Mutations in a minibinder against a Phyllobacterium XRE-family regulator

The target was a transcriptional regulator with an XRE-family helix-turn-helix domain, from Phyllobacterium: MFAPYQLIRAARVALDLRQDELSERAGVSTRAVRQIENGYPVARSTMEQVQGALEEMGVTFVRGGKGYGPGMRLPTSIVARQKFNPC

The starting design was a 90-residue minibinder: MSGRSLSEYADELAEMAEEDDELLSEIEVKLHRIAQSGRAPSPRQRREIERLLRIARSILRRNRDNPAASEEFLNAAREMIELAEELLRQ

Folding the sequences together gives this model.
Amino acid sequence: MFAPYQLIRAARVALDLRQDELSERAGVSTRAVRQIENGYPVARSTMEQVQGALEEMGVTFVRGGKGYGPGMRLPTSIVARQKFNPC
Amino acid sequence: MSGRSLSEYADELAEMAEEDDELLSEIEVKLHRIAQSGRAPSPRQRREIERLLRIARSILRRNRDNPAASEEFLNAAREMIELAEELLRQ
């Protein structure tokens, strides 16, 4: 089951990755990452590579349910990267 | 291509990669247009996808050993081949 393209984009940004860094990790063209993030159709294998790379980096994509849409959880390492101490 | 210098040969390989990148971009537009309809391709669209697939395969084949062809470009060609193949399976 594939995450919505909006969550793919959000995950990349949350991990502080450029599109070319994600494409390198996923083994796809940067064009493919742009196509996915803008909602253009790509082959299932291409989506599997991009979403899989994000999952390998610790992102968990969550299906929607009654009363809520799909979501994601970020890896715990994201807290260690903050430059400010949130209150 | 007899009698050409190494520099001229390298320039020709770079030109081939550039021309094939432009051709691949045209294939991308056409395949995306067909895929965005959300419907199985019509018989006319299937013939067009088959034509585009043959061209994309040729692009990949002639550039896979071309030092001027980037990995980015080769990946883009493979991705269009896969999309075309998937559309034909509908």

The site ran from target Gly27, Val28 and Ser29 into a helix bearing Thr30, Arg31 and Gln35, then through a loop from Tyr40 to Ala43 and on to the helical Arg44, Ser45 and Thr46. The binder met it with helix 1 (including positions 21 to 36) and helix 3 (including positions 72 to 86). Every structure and binding outcome here was computed, and none was measured. Each variant was compared with the parent sequence, the best design up to that point.

The first variant changed binder Asn75 to Glu in helix 3, where the asparagine had packed against target Val28 and Ser29. Binding-wise, it was predicted to be severely impaired. No reliable bound arrangement emerged. A longer, charged side chain may have fitted poorly against this loop, particularly with binder Glu72 and Glu79 each a helical turn away.

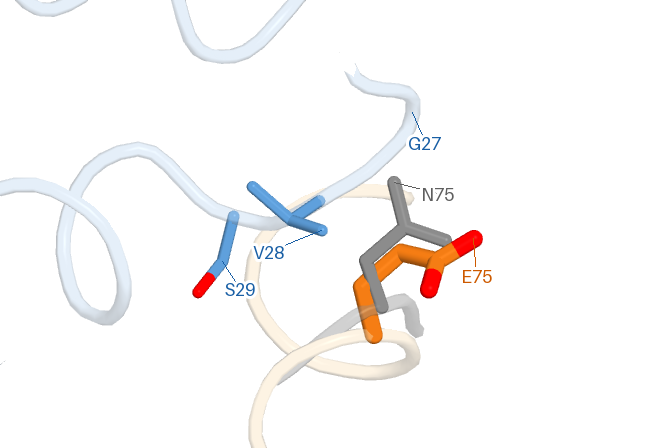
Binder Asn75 to Glu beside target Gly27, Val28 and Ser29, with the old side chain gray, the new one orange and target residues blue. These views use one predicted model apiece and draw its polar contacts as dashes; the text goes by what most predictions agree on, which may be fewer bonds.

The next variant combined binder Leu24 to Phe and Glu79 to Phe. Leu24 had only grazed target Arg31, while Glu79 had packed against target Val28 and Ser29 and hydrogen-bonded to the serine's backbone and side chain. Predicted binding moved sharply downward. The complex could not be modelled with confidence. Phenylalanine cannot replace those hydrogen bonds, though either mutation could have contributed.

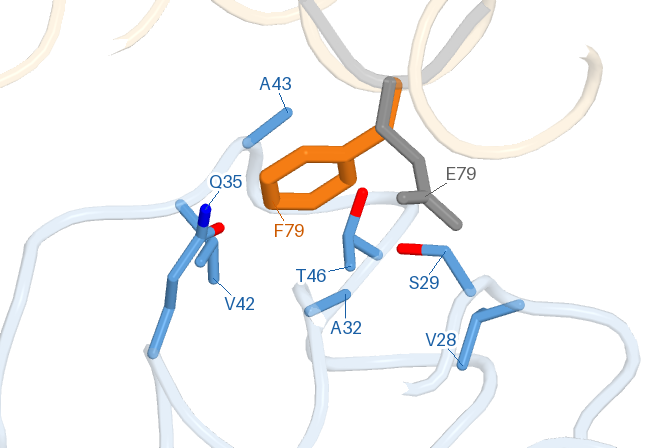
Binder Glu79 to Phe, overlaid on the parent's pose, near target Val28, Ser29, Ala32 and Thr46.

Binder Ser25 to Tyr was paired with Glu86 to Asp. Ser25 had lain at the fringe of target Arg31; Glu86 had packed against target Ala43 and Arg44 and hydrogen-bonded to the Arg44 backbone. This variant was predicted to bind far more tightly than the parent sequence, and both mutations were carried forward. Tyr25 made no consistent target contact. Asp86 kept the Ala43 contact and the backbone bond but no longer packed against Arg44, and binder Leu83 now reached target Ala43. The shorter acid may have let helix 3 settle closer, but its effect was not separated from the tyrosine's.

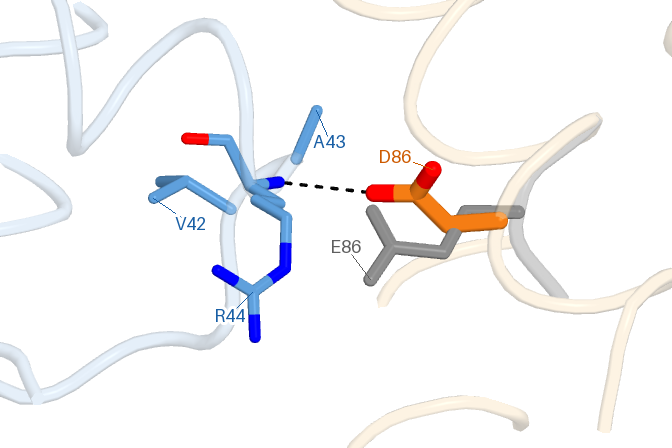
Binder Glu86 to Asp with target Val42, Ala43 and Arg44.

In helix 1, binder Glu15 to Ala came with His32 to Arg. Glu15 had no regular contact with the target, and His32 had packed against target Gln35. It seemed that the pair left predicted affinity much lower. Ala15 stayed clear of the target, Arg32 lay against target Tyr40 instead of Gln35, and binder Ala76 lost touch with target Arg31. A long cation may suit this arginine-bearing surface poorly, although an indirect effect of Ala15 remained possible.

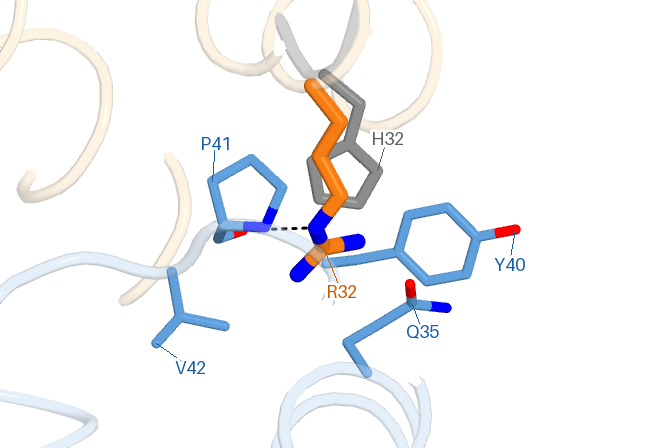
Binder His32 to Arg with target Gln35, Tyr40, Pro41 and Val42.

Binder Glu79 to Ser replaced the acid that had rested on target Val28 and hydrogen-bonded to Ser29. The mutation was a large loss for predicted binding, with no dependable docking. Serine can form hydrogen bonds, but it probably lacked the reach and the carboxylate needed to engage both the backbone and the hydroxyl of target Ser29.

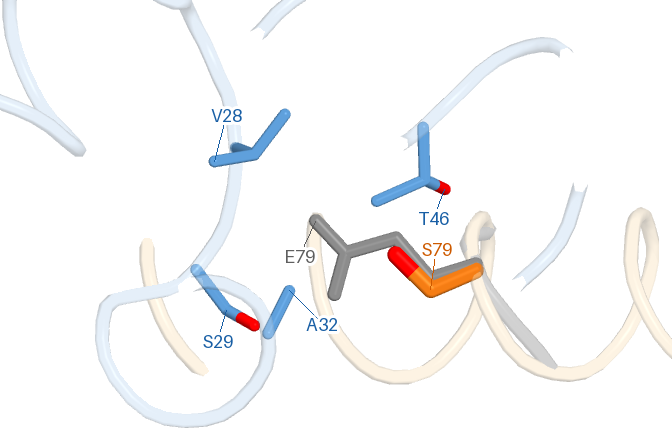
Binder Glu79 to Ser, overlaid on the parent's pose, with target Val28, Ser29, Ala32 and Thr46.

Another variant joined binder His32 to Gln with Asn75 to Glu, replacing the residues against target Gln35 and against target Val28 and Ser29, respectively. In binding terms, the model was greatly impaired. Gln32 packed against target Tyr40 and Pro41 and hydrogen-bonded to the Pro41 backbone. Glu75 touched only Ser29, and binder Glu79 also lost target Val28. Since Glu75 had already fared badly alone, the result said little about Gln32.

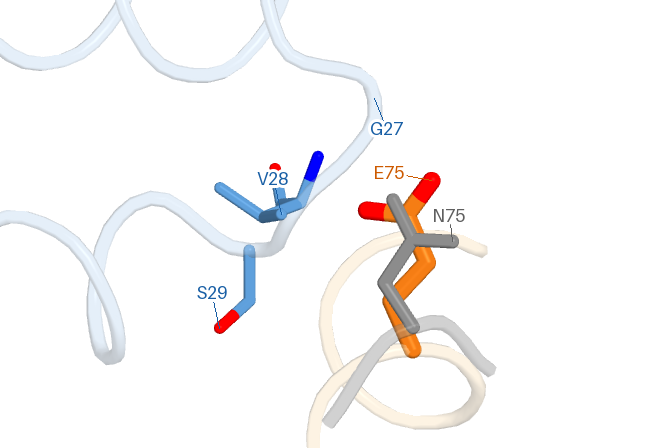
Binder Asn75 to Glu with target Gly27, Val28 and Ser29.

Binder Glu72 to Asp shortened an acid in helix 3. In the parent sequence, Glu72 had packed against target Ser29 and Thr30, hydrogen-bonded to the backbone of Thr30 and Arg31, and formed a salt bridge with Arg31. Predicted binding moved upward, and this variant became the parent sequence. Asp72 gave up the Arg31 interactions but stayed against Ser29 and bonded to both the backbone and the side chain of Thr30. Backbone amides at the start of a helix are good partners for a carboxylate, and the shorter, less flexible acid may have fitted there well enough to outweigh the salt bridge.

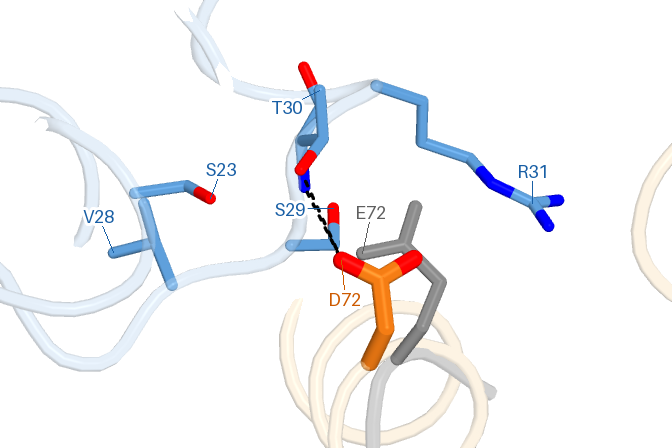
Binder Glu72 to Asp with target Ser23, Val28, Ser29, Thr30 and Arg31.

Binder Asn75 to Glu was then combined with Ala76 to Asp. Asn75 had lain against target Val28 and Ser29, and Ala76 against target Arg31. The variant was expected to bind far less tightly than the parent sequence. Glu75 retained its packing, and Asp76 added a hydrogen bond to Ser29 and a salt bridge with Arg31. However, binder Asp21 lost its own salt bridge to that arginine, and binder Asp72 lost its bond to the target Thr30 side chain. The crowded acids may have competed for partners, so that new contacts came at the expense of existing ones.

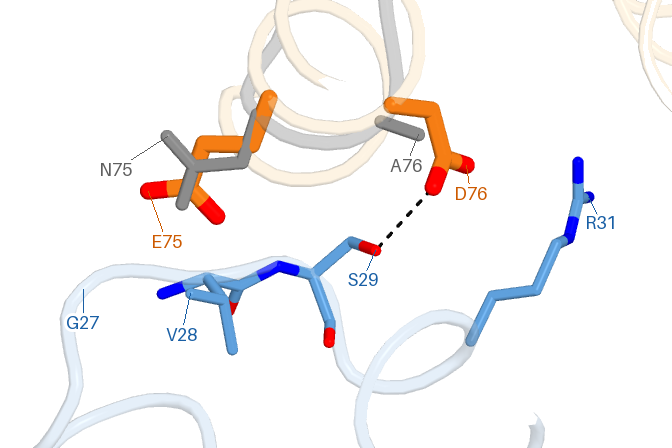
Binder Asn75 to Glu and Ala76 to Asp with target Gly27, Val28, Ser29 and Arg31.

Binder His32 to Leu was tried with Glu79 to Trp. In the current parent, His32 packed against target Gln35 and bonded to the Pro41 backbone, while Glu79 held target Ser29 and touched Val28 and Thr46. These mutations appeared to leave computed affinity far lower. No trustworthy complex was obtained. Removing the Glu79 carboxylate could have been enough, given the serine result, so Leu32 could not be judged separately.

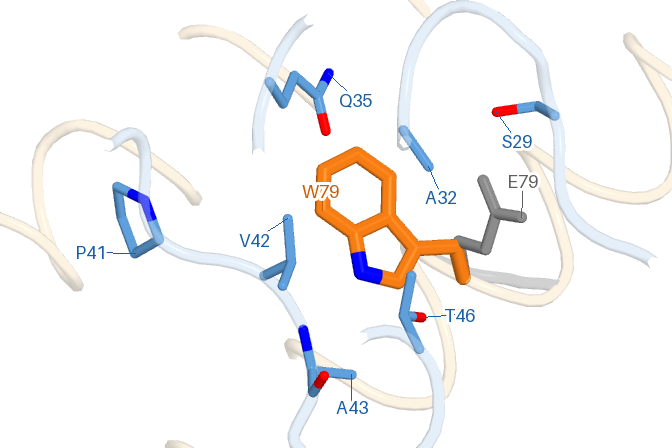
Binder Glu79 to Trp, overlaid on the parent's pose, among target Ser29, Gln35, Val42 and Thr46.

The next pair was binder Glu28 to Leu and Leu83 to Gln. Glu28, which had formed a salt bridge with target Arg31 in the starting design, now hydrogen-bonded to target Gln35; Leu83 packed against target Val42 and Ala43. Together they were a heavy loss for predicted binding, and the binder's placement was uncertain. A polar contact had been given a nonpolar residue and a nonpolar contact a polar one, and both may have been mismatches.

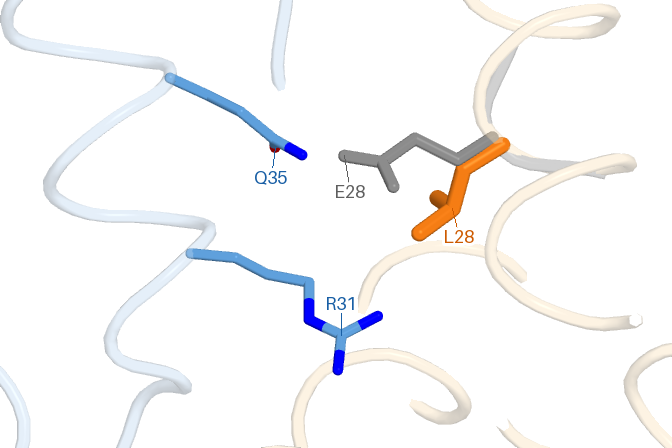
Binder Glu28 to Leu, overlaid on the parent's pose, with target Arg31 and Gln35.

Binder Ala14 to Leu accompanied Glu28 to Phe. Ala14 had made no lasting target contact, whereas Glu28 had bonded to target Gln35. Binding-wise, the prediction was strongly impaired, with no well-defined complex. An aromatic ring could not keep that hydrogen bond and may have crowded the polar patch, though Leu14 might also have disturbed the binder's fold.

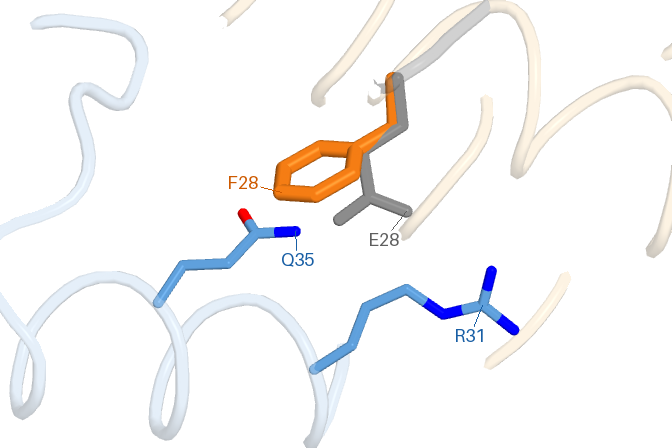
Binder Glu28 to Phe, overlaid on the parent's pose, with target Arg31 and Gln35.

Binder Leu24 to Phe was tested alone, at the helix 1 position that had just brushed target Arg31. The direction of predicted binding was downward. Phe24 packed against Arg31 and binder Gln36 regained contact with target Tyr40, but binder Ala76 lost Arg31. Rings often stack well on arginine, yet this one may have drawn the side chain away from helix 3.

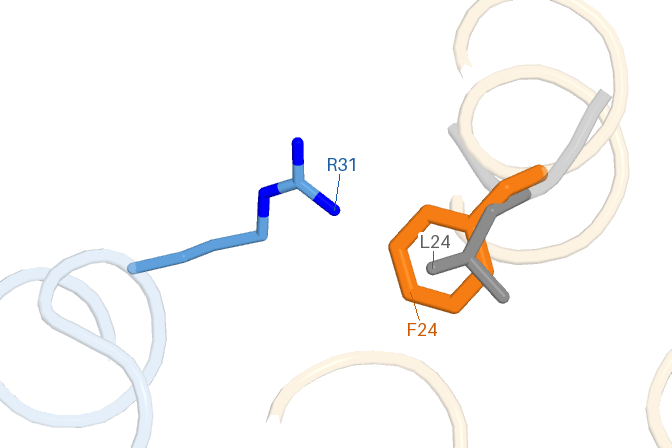
Binder Leu24 to Phe with target Arg31.

Binder Leu83 to Met altered the helix 3 residue lying against target Val42 and Ala43. The variant was predicted to bind less tightly than the parent sequence. Met83 touched target Pro41 instead, and binder Asp86 lost its packing against target Ala43. Being hydrophobic was apparently insufficient here, and leucine's branched tip probably fitted the loop better than methionine's flexible chain.

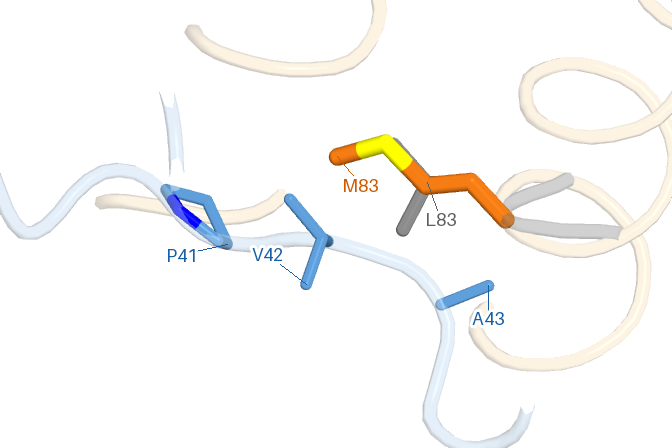
Binder Leu83 to Met with target Pro41, Val42 and Ala43.

Binder Asp72 to Gly was combined with Asp86 to Glu, the latter a return to the starting residue. Asp72 had bonded to target Thr30, and Asp86 had touched target Ala43 and bonded to the Arg44 backbone. It seemed that modelled affinity ended up much lower. No convincing bound structure was found. Glycine removed the side chain that held Thr30 and may have loosened helix 3, but the share due to Glu86 was unresolved.

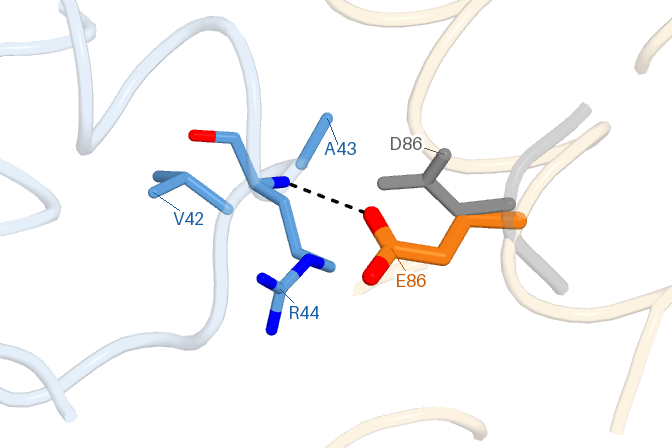
Binder Asp86 to Glu with target Val42, Ala43 and Arg44.

Binder Glu28 to Lys and Glu82 to Ile replaced acids that had hydrogen-bonded to target Gln35 and Ser45, respectively. The combination was a major loss for computed binding and gave no credible docking. Lysine would have put positive charge near target Arg31, and isoleucine had no way to bond to the serine hydroxyl. Either could have accounted for the drop.

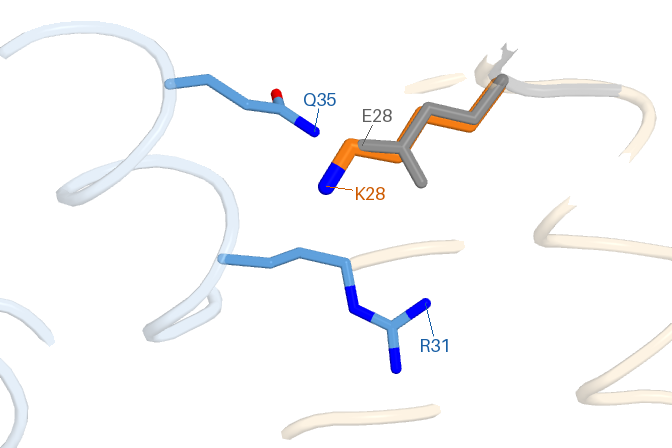
Binder Glu28 to Lys, overlaid on the parent's pose, with target Arg31 and Gln35.

Binder Gln36 to Thr changed a helix 1 residue that had packed against target Pro41. As for binding, the prediction was essentially unchanged, and the parent sequence was kept. Thr36 made the same contact, which suggested that touching the proline ring did not require glutamine's length or amide.

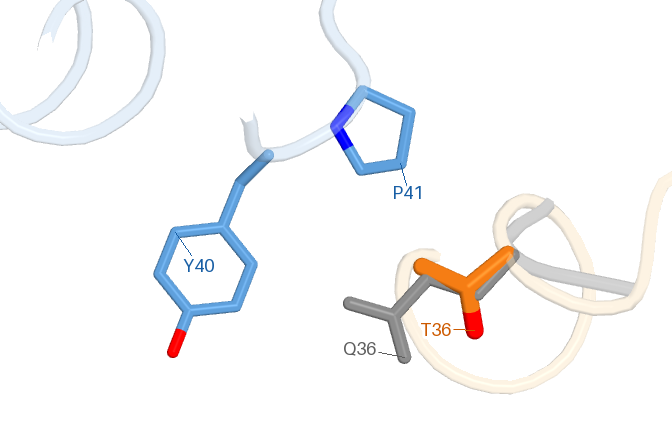
Binder Gln36 to Thr with target Tyr40 and Pro41.

Binder Leu83 to Val shortened the side chain that had met target Val42 and Ala43. Predicted binding went steeply downward, and the model did not settle on a reliable complex. Valine probably fell short of the loop, and its branching next to the backbone is also less favorable in a helix. As with methionine, the result pointed to a need for leucine's particular shape.

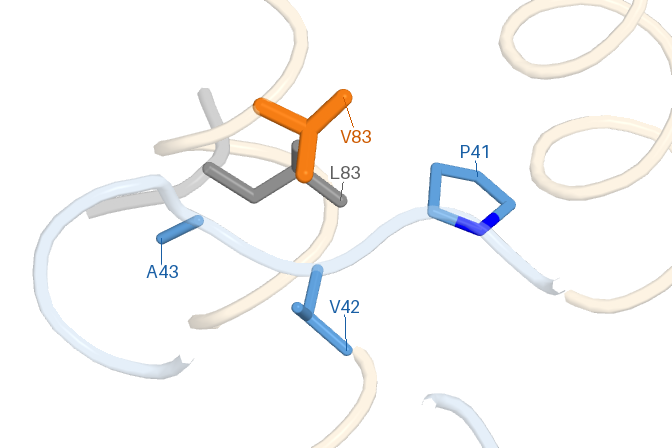
Binder Leu83 to Val, overlaid on the parent's pose, with target Pro41, Val42 and Ala43.

Binder Glu28 to Leu was made on its own, at the position that had hydrogen-bonded to target Gln35. This variant was expected to bind less tightly than the parent sequence. Leu28 packed against target Arg31 and Gln35, while binder Ala76 lost Arg31. Nonpolar packing apparently did not repay the missing hydrogen bond and charge. The decline was milder than when Gln83 had accompanied it, implying that Gln83 carried a cost of its own.

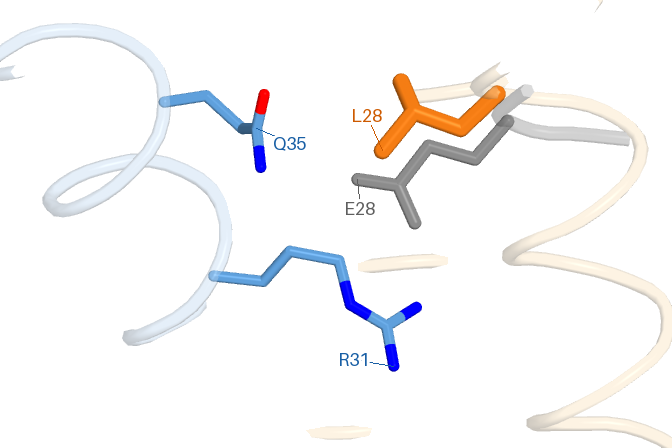
Binder Glu28 to Leu with target Arg31 and Gln35.

Binder His32 to Phe replaced the ring that had packed against target Gln35 and bonded to the Pro41 backbone. Predicted affinity seemed to stay about where it was, so the parent sequence was retained. Phe32 lost both interactions and packed against target Pro41 instead. Aromatic rings sit well against proline, which may have compensated.

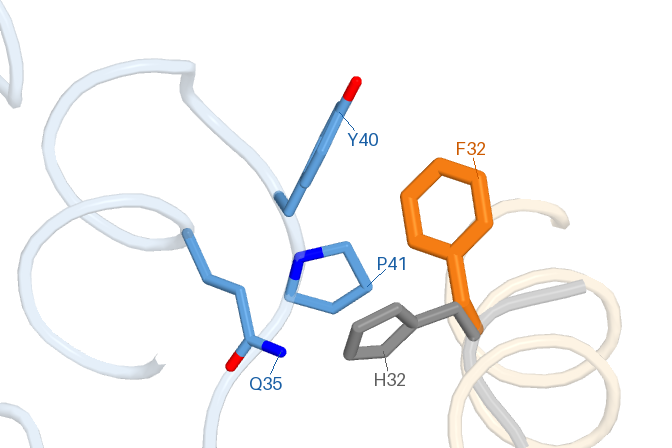
Binder His32 to Phe with target Gln35, Tyr40 and Pro41.

The best design carried binder Ser25 to Tyr, Glu72 to Asp and Glu86 to Asp. It had a confidently modelled interface and was predicted to bind far better than the starting design. Its sequence was: MSGRSLSEYADELAEMAEEDDELLYEIEVKLHRIAQSGRAPSPRQRREIERLLRIARSILRRNRDNPAASEDFLNAAREMIELAEDLLRQ

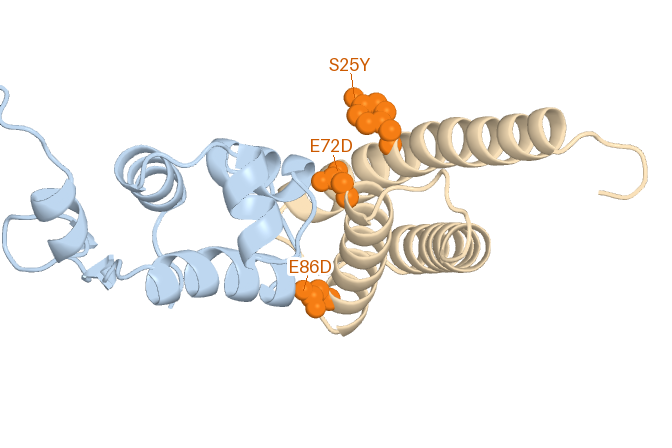
The final complex, with the target pale blue, the binder pale orange and the side chains that differ from the start shown as orange spheres.

The predictions favored a helix 3 with acids of the appropriate length facing the target's backbone and hydroxyl groups. Binder position 72 did best as Asp, bonding to target Thr30, and position 79 as Glu, bonding to target Ser29. Between them, the neutral Asn75 lay against target Val28 and Ser29, and the small Ala76 against Arg31. Binder position 83 favored Leu against target Val42 and Ala43. The best design also had Glu82 bonding to target Ser45 and Asp86 bonding to the target Arg44 backbone, though neither position was tested alone.

On helix 1, the models favored binder Glu28 beside target Gln35, with Asp21 paired to target Arg31. The positions facing target Pro41 were more tolerant, accepting His or Phe at binder 32 and Gln or Thr at binder 36. The predictions argued against an added acid at binder 75, replacing the carboxylate at 79, Met or Val at 83, and new hydrophobic bulk at 24 or 28 beside target Arg31, where added packing came with the loss of the binder Ala76 contact.